# A helical minibinder on the surface of a hemerythrin HHE protein

The surface covered by the binder was mostly helical, with a strip of leucines and histidines through the middle and arginines and lysines around it. Loops at both ends of the target chain bordered the site. The target was a hemerythrin HHE cation-binding protein from Pseudomonadota, possibly one domain of it, and the binder was a 72-residue miniprotein with two helices.

Target sequence: MKRSPVLLTLSREHHRALVLALRIARCHDGAGQAALRHSVPRIFRDELVPHFQEEEQGVLPQLVMAGESALVQRTLEEHRQMRDLVARLESGDLSSLKPFAILLKAHIQFEERELFATAQAVLPSHYLDQHD

Starting binder: QSEEEEEEEEEEEEFREAMELYMEMLSNFSEAAREAAEEGDLRNLRRALEQLRELLGAMLEVVEDHERRRRR

This is the structural model for those sequences.
């Protein structure tokens, strides 16, 4: 499927996020979960929050202007939910690990298969073809 | 069906779903590389190839971890 430079840049960041989601989902022991309690918020702050901000400041406003407000609202809600789950994790609630992993994987699937596919189809080429 | 068998089935399904998504991303970056090469766009060709390398690295990490879990 054709995917323009703006979307490929965002997609590049998803492969690391998938590694994280799987690592969390496969961690069943208390020592591993305690380690993830510290590493997940750090990775989220350093890698995922900038990714969310890039989407929120670029492609999502473009999609609103193109009439795709429902997709944008879902994206923003999932970003908010992930921020909330990480805040719970930081406060010591290890039960937020599984929901975070599930949401992160589902979010990446949604962005790749629905959000970015729609953006490619409906956004103007002068925006999509920008290089970083 | 025991909890261990349910966990193993979930891990196998998650692995398959992750690989499918990785393969979709791989296909997209490969198409970008092909197009850049056809156009002689070396900047975008390099960018696409670097992204492919990183993607393959992540995929290998996931495969190696999954192999270890099957062997335990």
């Amino acid at each position: 499927m054709k995917r323009s430079p703006v979307l490929l840049t965002l997609s590049r960041e998803h492969h690391r996020a998938l590694v994280l989601a799987l690592r969390i989902a496969r961690c069943h022991d208390g020592a591993g979960q305690a380690a993830l309690r510290h590493s997940v918020p750090r990775i989220f702050r350093d890698e995922l929050v900038p990714h969310f901000q890039e989407e929120e400041q670029g492609v999502l406003p473009q999609l609103v202007m193109a009439g795709e407000s429902a997709l944008v609202q879902r994206t923003l809600e999932e970003h908010r939910q992930m921020r909330d789950l990480v805040a719970r994790l930081e406060s010591g609630d290890l039960s937020s690990l599984k929901p975070f992993a599930i949401l992160l994987k589902a979010h990446i699937q949604f962005e790749e298969r629905e959000l970015f596919a729609t953006a490619q189809a409906v956004l103007p080429s002068h925006y999509l073809d920008q290089h970083d | 069906q025991s909890e261990e068998e349910e966990e193993e089935e979930e891990e196998e399904e998650e692995f398959r779903e992750a690989m499918e998504l990785y393969m979709e991303m791989l296909s997209n970056f490969s198409e970008a590389a092909r197009e850049a090469a056809e156009e002689g766009d070396l900047r975008n060709l390099r960018r696409a190839l670097e992204q492919l390398r990183e993607l393959l690295g992540a995929m290998l990490e996931v495969v190696e971890d999954h192999e270890r879990r099957r062997r335990r």

All structures were modelled, and every verdict on whether binding rose, fell or held came from computation rather than measurement. Each step applied swaps to the best design so far, called the reference, and was compared with it.

## The target's H15 and the rim around R26

The first step combined E7R in the binder's first helix with L55V in its second. E7 had rested against the target's H28, and L55 against its H15. Computed binding went up, and this design became the reference. Both new side chains kept those partners, while the binder's M25 reached the target's H14 and its E54 reached H15. The shorter valine may have let the helices settle differently, though neither swap was tested alone.

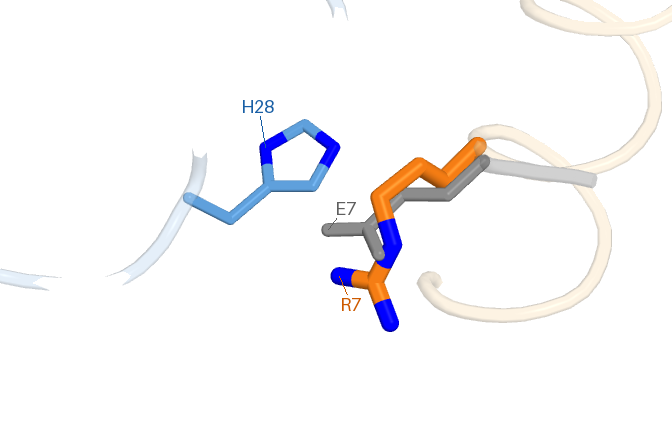
The E7R swap beside the target's H28, with the old side chain in gray, the new one in orange and target residues in blue. The close-ups each come from a single predicted structure, whose polar contacts are dashed; the text counts only contacts that most of the models share.

Next, N28E and H66Y replaced an asparagine lying against the target's R3 and a histidine hydrogen-bonded to its R26. The result was a far poorer predicted binder. No reliable placement on the target emerged, so there were no contacts from which to assign the loss to either swap.

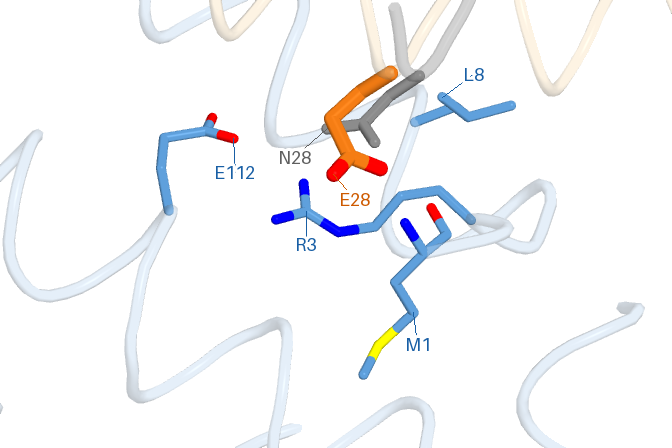
N28E, shown with the target's M1, R3, L8 and E112.

The third step paired E10N with A58Y. E10 had only grazed the target's K98, whereas A58 sat against its H15. Predicted affinity fell sharply. N10 held no stable contact, but Y58 spread over the target's H15, R16 and V19 and hydrogen-bonded to R16. Meanwhile the binder's M25 left the target's H14, suggesting that the large ring gained its contacts by disturbing the fit nearby.

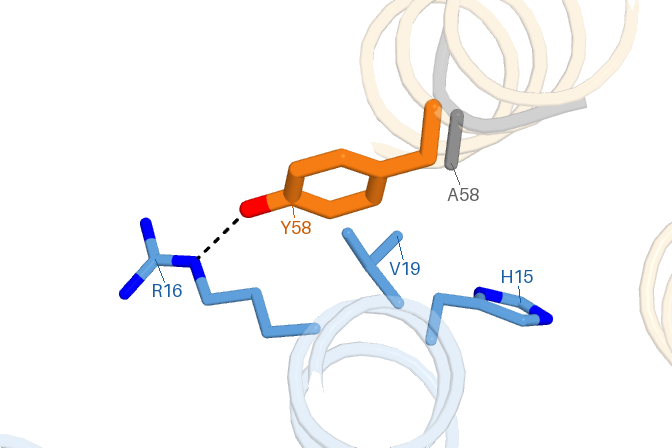
A58Y, shown with the target's H15, R16 and V19.

E11M and F15T both faced the target's R26. E11 had made a backbone hydrogen bond with it and another hydrogen bond to the target's H28, while F15 only brushed R26. This pair came out far behind in the prediction. M11 lay against both target residues without those bonds, and although T15 bonded to R26, the binder's H66 no longer did. Rearranging the polar contacts at this rim may have been costly.

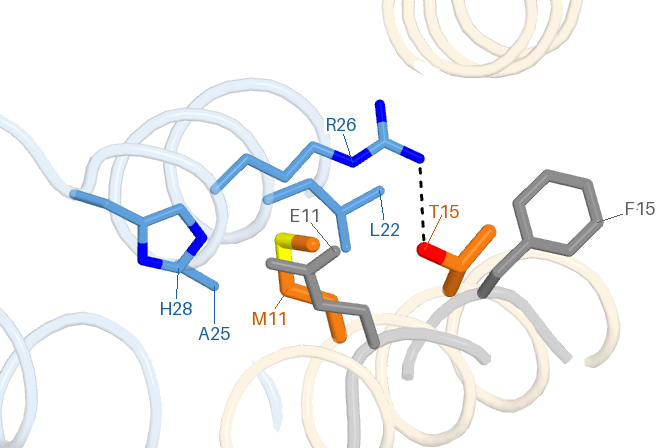
E11M and F15T, shown with the target's L22, A25, R26 and H28.

## The first helix and the target's chain ends

The fifth step introduced E14R and N28K. E14 had lightly touched the target's L22, A25, R26 and K105, and N28 had leaned on its R3. Computed binding went down steeply. R14 rested on the target's A25 and K28 formed a salt bridge with its E112, but the binder's E11 lost its hold on R26. Both swaps added positive charge near basic target residues, a plausible penalty.

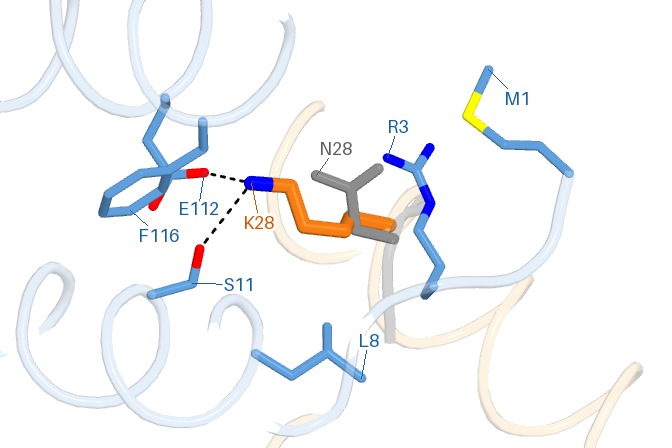
N28K, shown with target residues including R3, L8 and E112.

N28Q was then combined with N44Y, which replaced a second-helix asparagine hydrogen-bonded to the target's H131. The design was a poorer predicted binder. Q28 stayed against the target's R3, and Y44 packed on its K2, P5, L8 and H131 while bonding to the backbone of R3. The added contacts did not explain the decline, and they showed that a broader footprint need not improve a prediction.

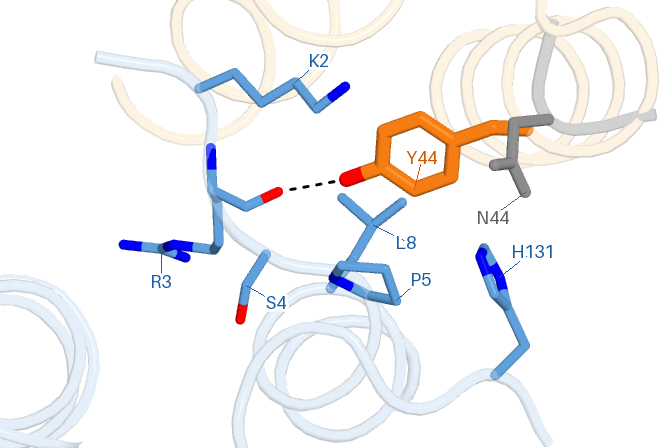
N44Y, shown with target residues including K2, R3, P5, L8 and H131.

The seventh step tried E10N again, now with L21A. In contrast to the peripheral E10, L21 had nestled among the target's L18, I108, Q109 and E112. Predicted affinity fell a long way. A21 reached only L18, and N10 again found no lasting partner. The loss of nonpolar packing was a likely cause, although E10N was common to this step and the third and could have contributed to both.

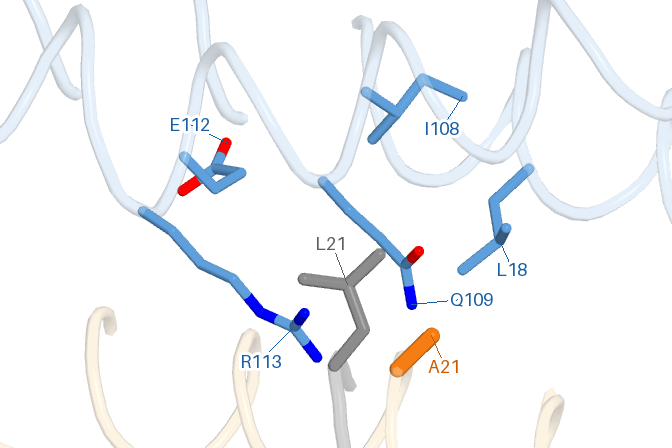
L21A, shown with the target's L18, I108, Q109, E112 and R113.

E17D and E54D each shortened an acidic side chain. E17 had formed a salt bridge with the target's K105, and E54 had lain against its H15. Computed binding stayed about level, and the reference was retained. Both aspartates preserved these contacts, which suggested some freedom in side-chain length when the charge was kept.

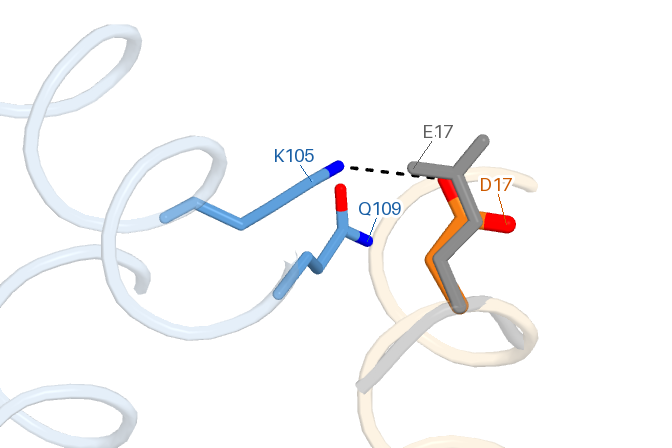
E17D, shown with the target's K105 and Q109.

In the ninth step, R7E restored the starting glutamate where arginine had touched the target's H28, and F29M replaced a ring packed against its L8 and S11. The design came out roughly even in the prediction and was not adopted. E7 hardly reached H28, while M29 kept the contact with L8. Methionine apparently supplied enough nonpolar surface, and the result hinted that L55V had mattered more than E7R in the first step.

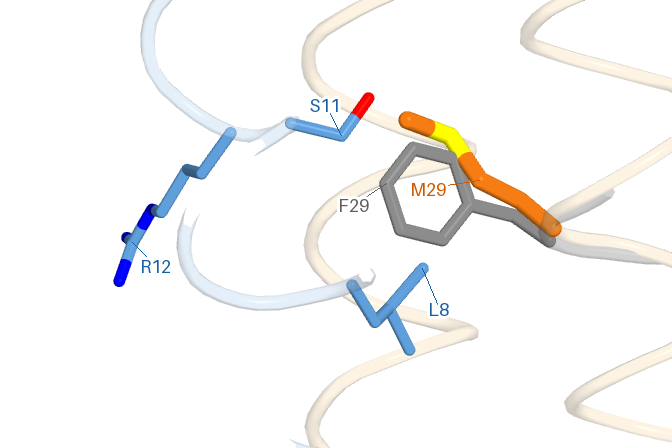
F29M, shown with the target's L8, S11 and R12.

E10Q and N28D revisited the binder positions beside the target's K98 and R3, respectively. Computed binding went down markedly. Q10 made no steady contact. D28 gained a salt bridge with R3 but also sat near the target's negatively charged E112, from which the binder's L21 withdrew. With opposite charges so close, position 28 may have suited a small neutral residue best, since even glutamine had appeared in a poorer design. None of its swaps was isolated, however.

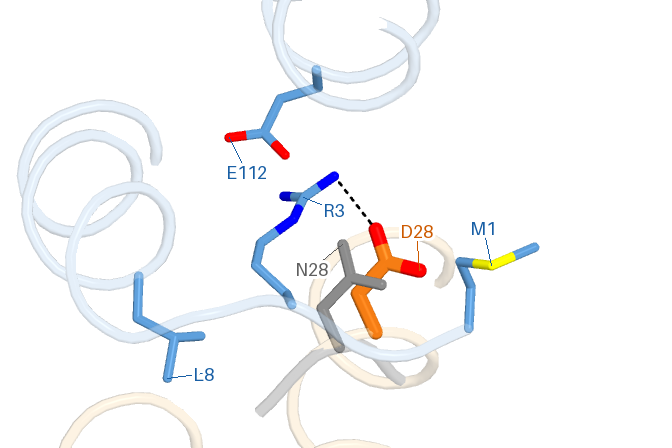
N28D, shown with the target's M1, R3, L8 and E112.

## The middle of the interface

The eleventh step made F15L, at the fringe of the target's R26, and A58L, against its H15. This was a much poorer predicted binder, for which the model found no dependable bound arrangement. As with tyrosine, leucine may have been too bulky for position 58, though removing the binder's F15 ring could also have mattered.

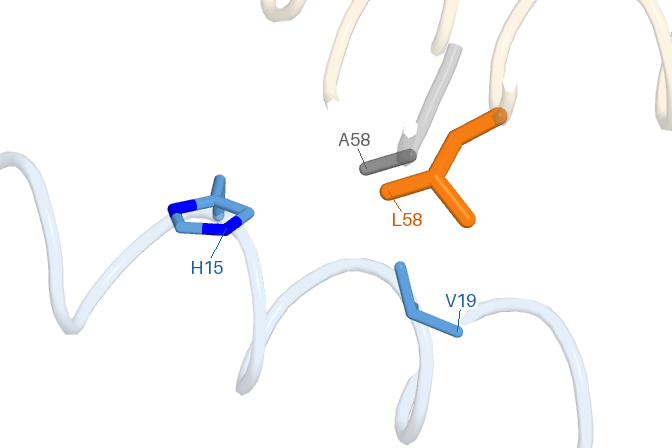
A58L, shown with the target's H15 and V19.

E14R returned alongside A58R, placing arginines where E14 had skirted the target's R26 and A58 had met its H15. Predicted affinity again fell heavily, and the binder's position on the target was too uncertain to interpret. Crowding at position 58 and repulsion from the basic surface were both possible reasons.

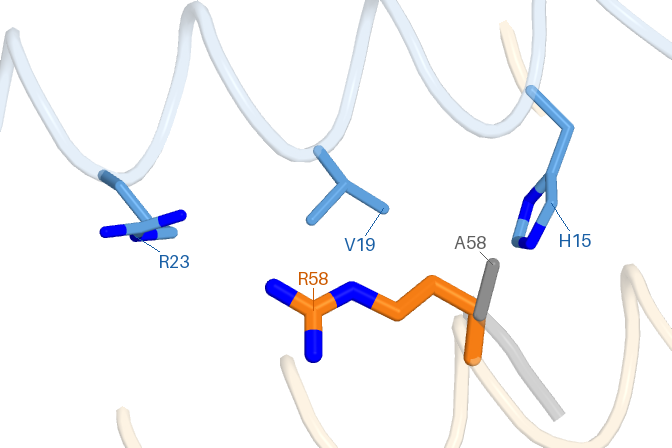
A58R, shown with the target's H15, V19 and R23.

M25R was tested alone. The binder's methionine had packed against the target's H14, H15 and E112. The variant came out well behind in the prediction, with no trustworthy complex, and here the large loss belonged to a single swap. Arginine might have paired with E112, but the site appeared to need a nonpolar side chain, probably because burying a charge there was unfavorable.

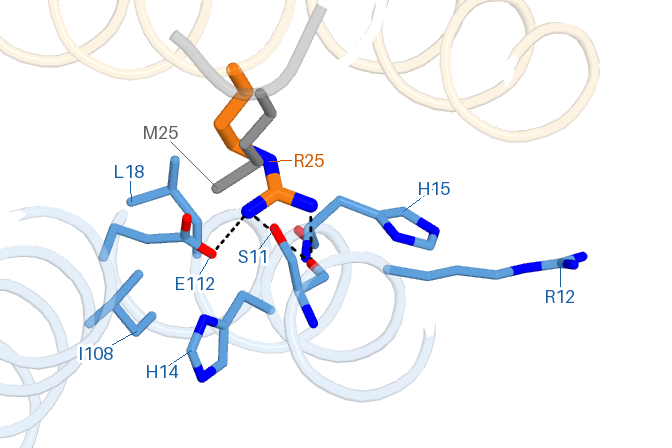
M25R, shown with target residues including H14, H15, L18 and E112.

## The second helix

R47K, another single swap, altered a binder residue that had formed a salt bridge with the target's final residue, D132. Computed binding was essentially unchanged, so the reference stood. K47 had no consistent partner, implying that this bridge to the chain end contributed little.

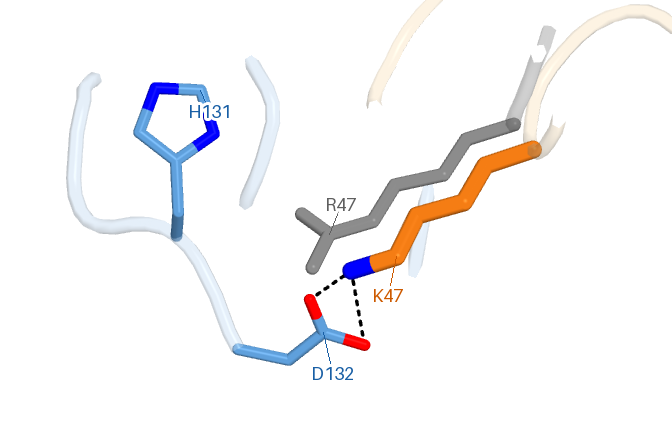
R47K, shown with the target's H131 and D132.

The fifteenth step joined A58S, against the target's H15, with H66Q, which replaced the histidine bonded to its R26. Predicted affinity rose substantially, and both swaps entered the reference. S58 still packed on H15 and added a hydrogen bond to it, while Q66 maintained the bond to R26. The binder's E14 also gained a salt bridge with R26, and its Y22 reached the target's L22. Serine plausibly supplied a polar partner without the bulk of tyrosine, leucine or arginine, but its share of the gain could not be separated from that of Q66.

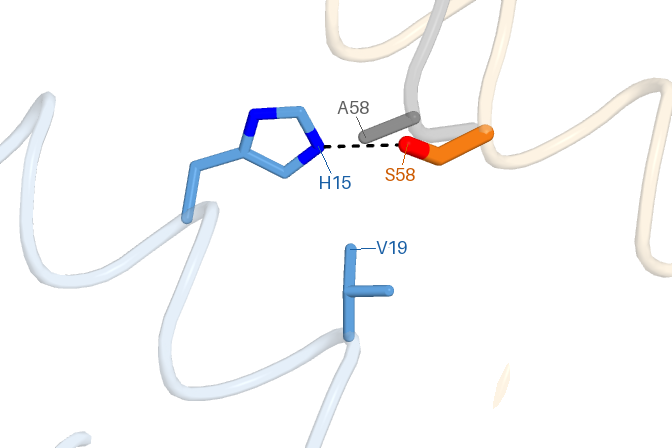
A58S, shown with the target's H15 and V19.

Q51A trimmed a binder glutamine that had lain against the target's R12. The design was a better predicted binder and became the reference. A51 still touched R12, which now formed a salt bridge with the binder's E50. The binder's Y22 also reached the target's V19, and its N44 bonded to the backbone of R3. Removing the long side chain probably gave R12 room to approach the neighboring acid.

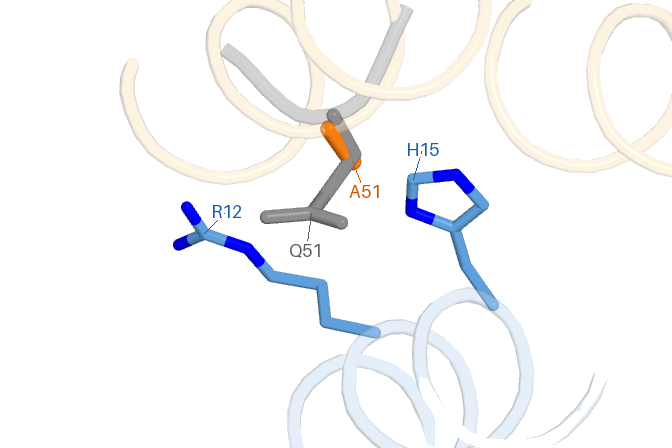
Q51A, shown with the target's R12 and H15.

## The interface as a whole

That design was the best overall. It carried E7R, Q51A, L55V, A58S and H66Q, had a confidently modelled interface, and came out far ahead of the start in the prediction.

Final binder: QSEEEEREEEEEEEFREAMELYMEMLSNFSEAAREAAEEGDLRNLRRALEALREVLGSMLEVVEDQERRRRR

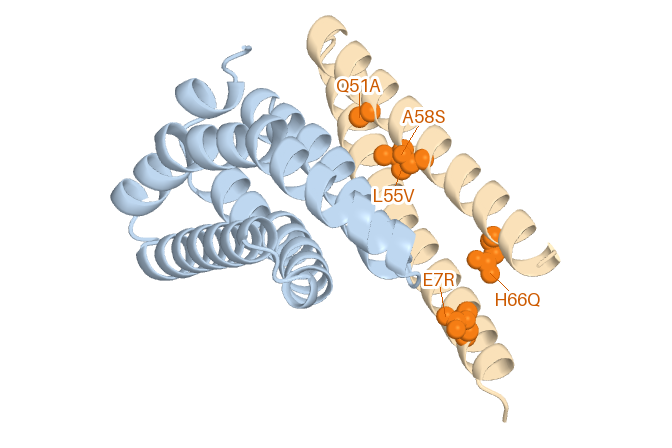
The whole final complex, with the target in pale blue, the binder in pale orange and side chains that differ from the start as orange spheres.

The predictions favored a nonpolar center on the binder's first helix, with L21, Y22 and M25 covering the target's L18 and its neighbors, and phenylalanine or methionine at position 29 against its L8. Evidence was strongest for M25, while Y22 was never varied. On the second helix, they favored compact side chains: A51 against the target's R12, and V55 and a hydrogen-bonding S58 against its H15.

Around that center, the preferred design matched the target's basic residues with acids and polar groups. The binder's E11, E14, D65 and Q66 engaged R26, its E17 paired with K105, and its E50 and E54 paired with R12. Positions 7 and 47 seemed more permissive.

The predictions argued most directly against arginine at binder position 25. With less certainty, because the swaps came in pairs, they disfavored bulk at 58, alanine at 21, arginine at 14, and replacement of E10, F15 or N28. Overall, they favored close fit of small side chains on the second helix over extra contacts from large ones.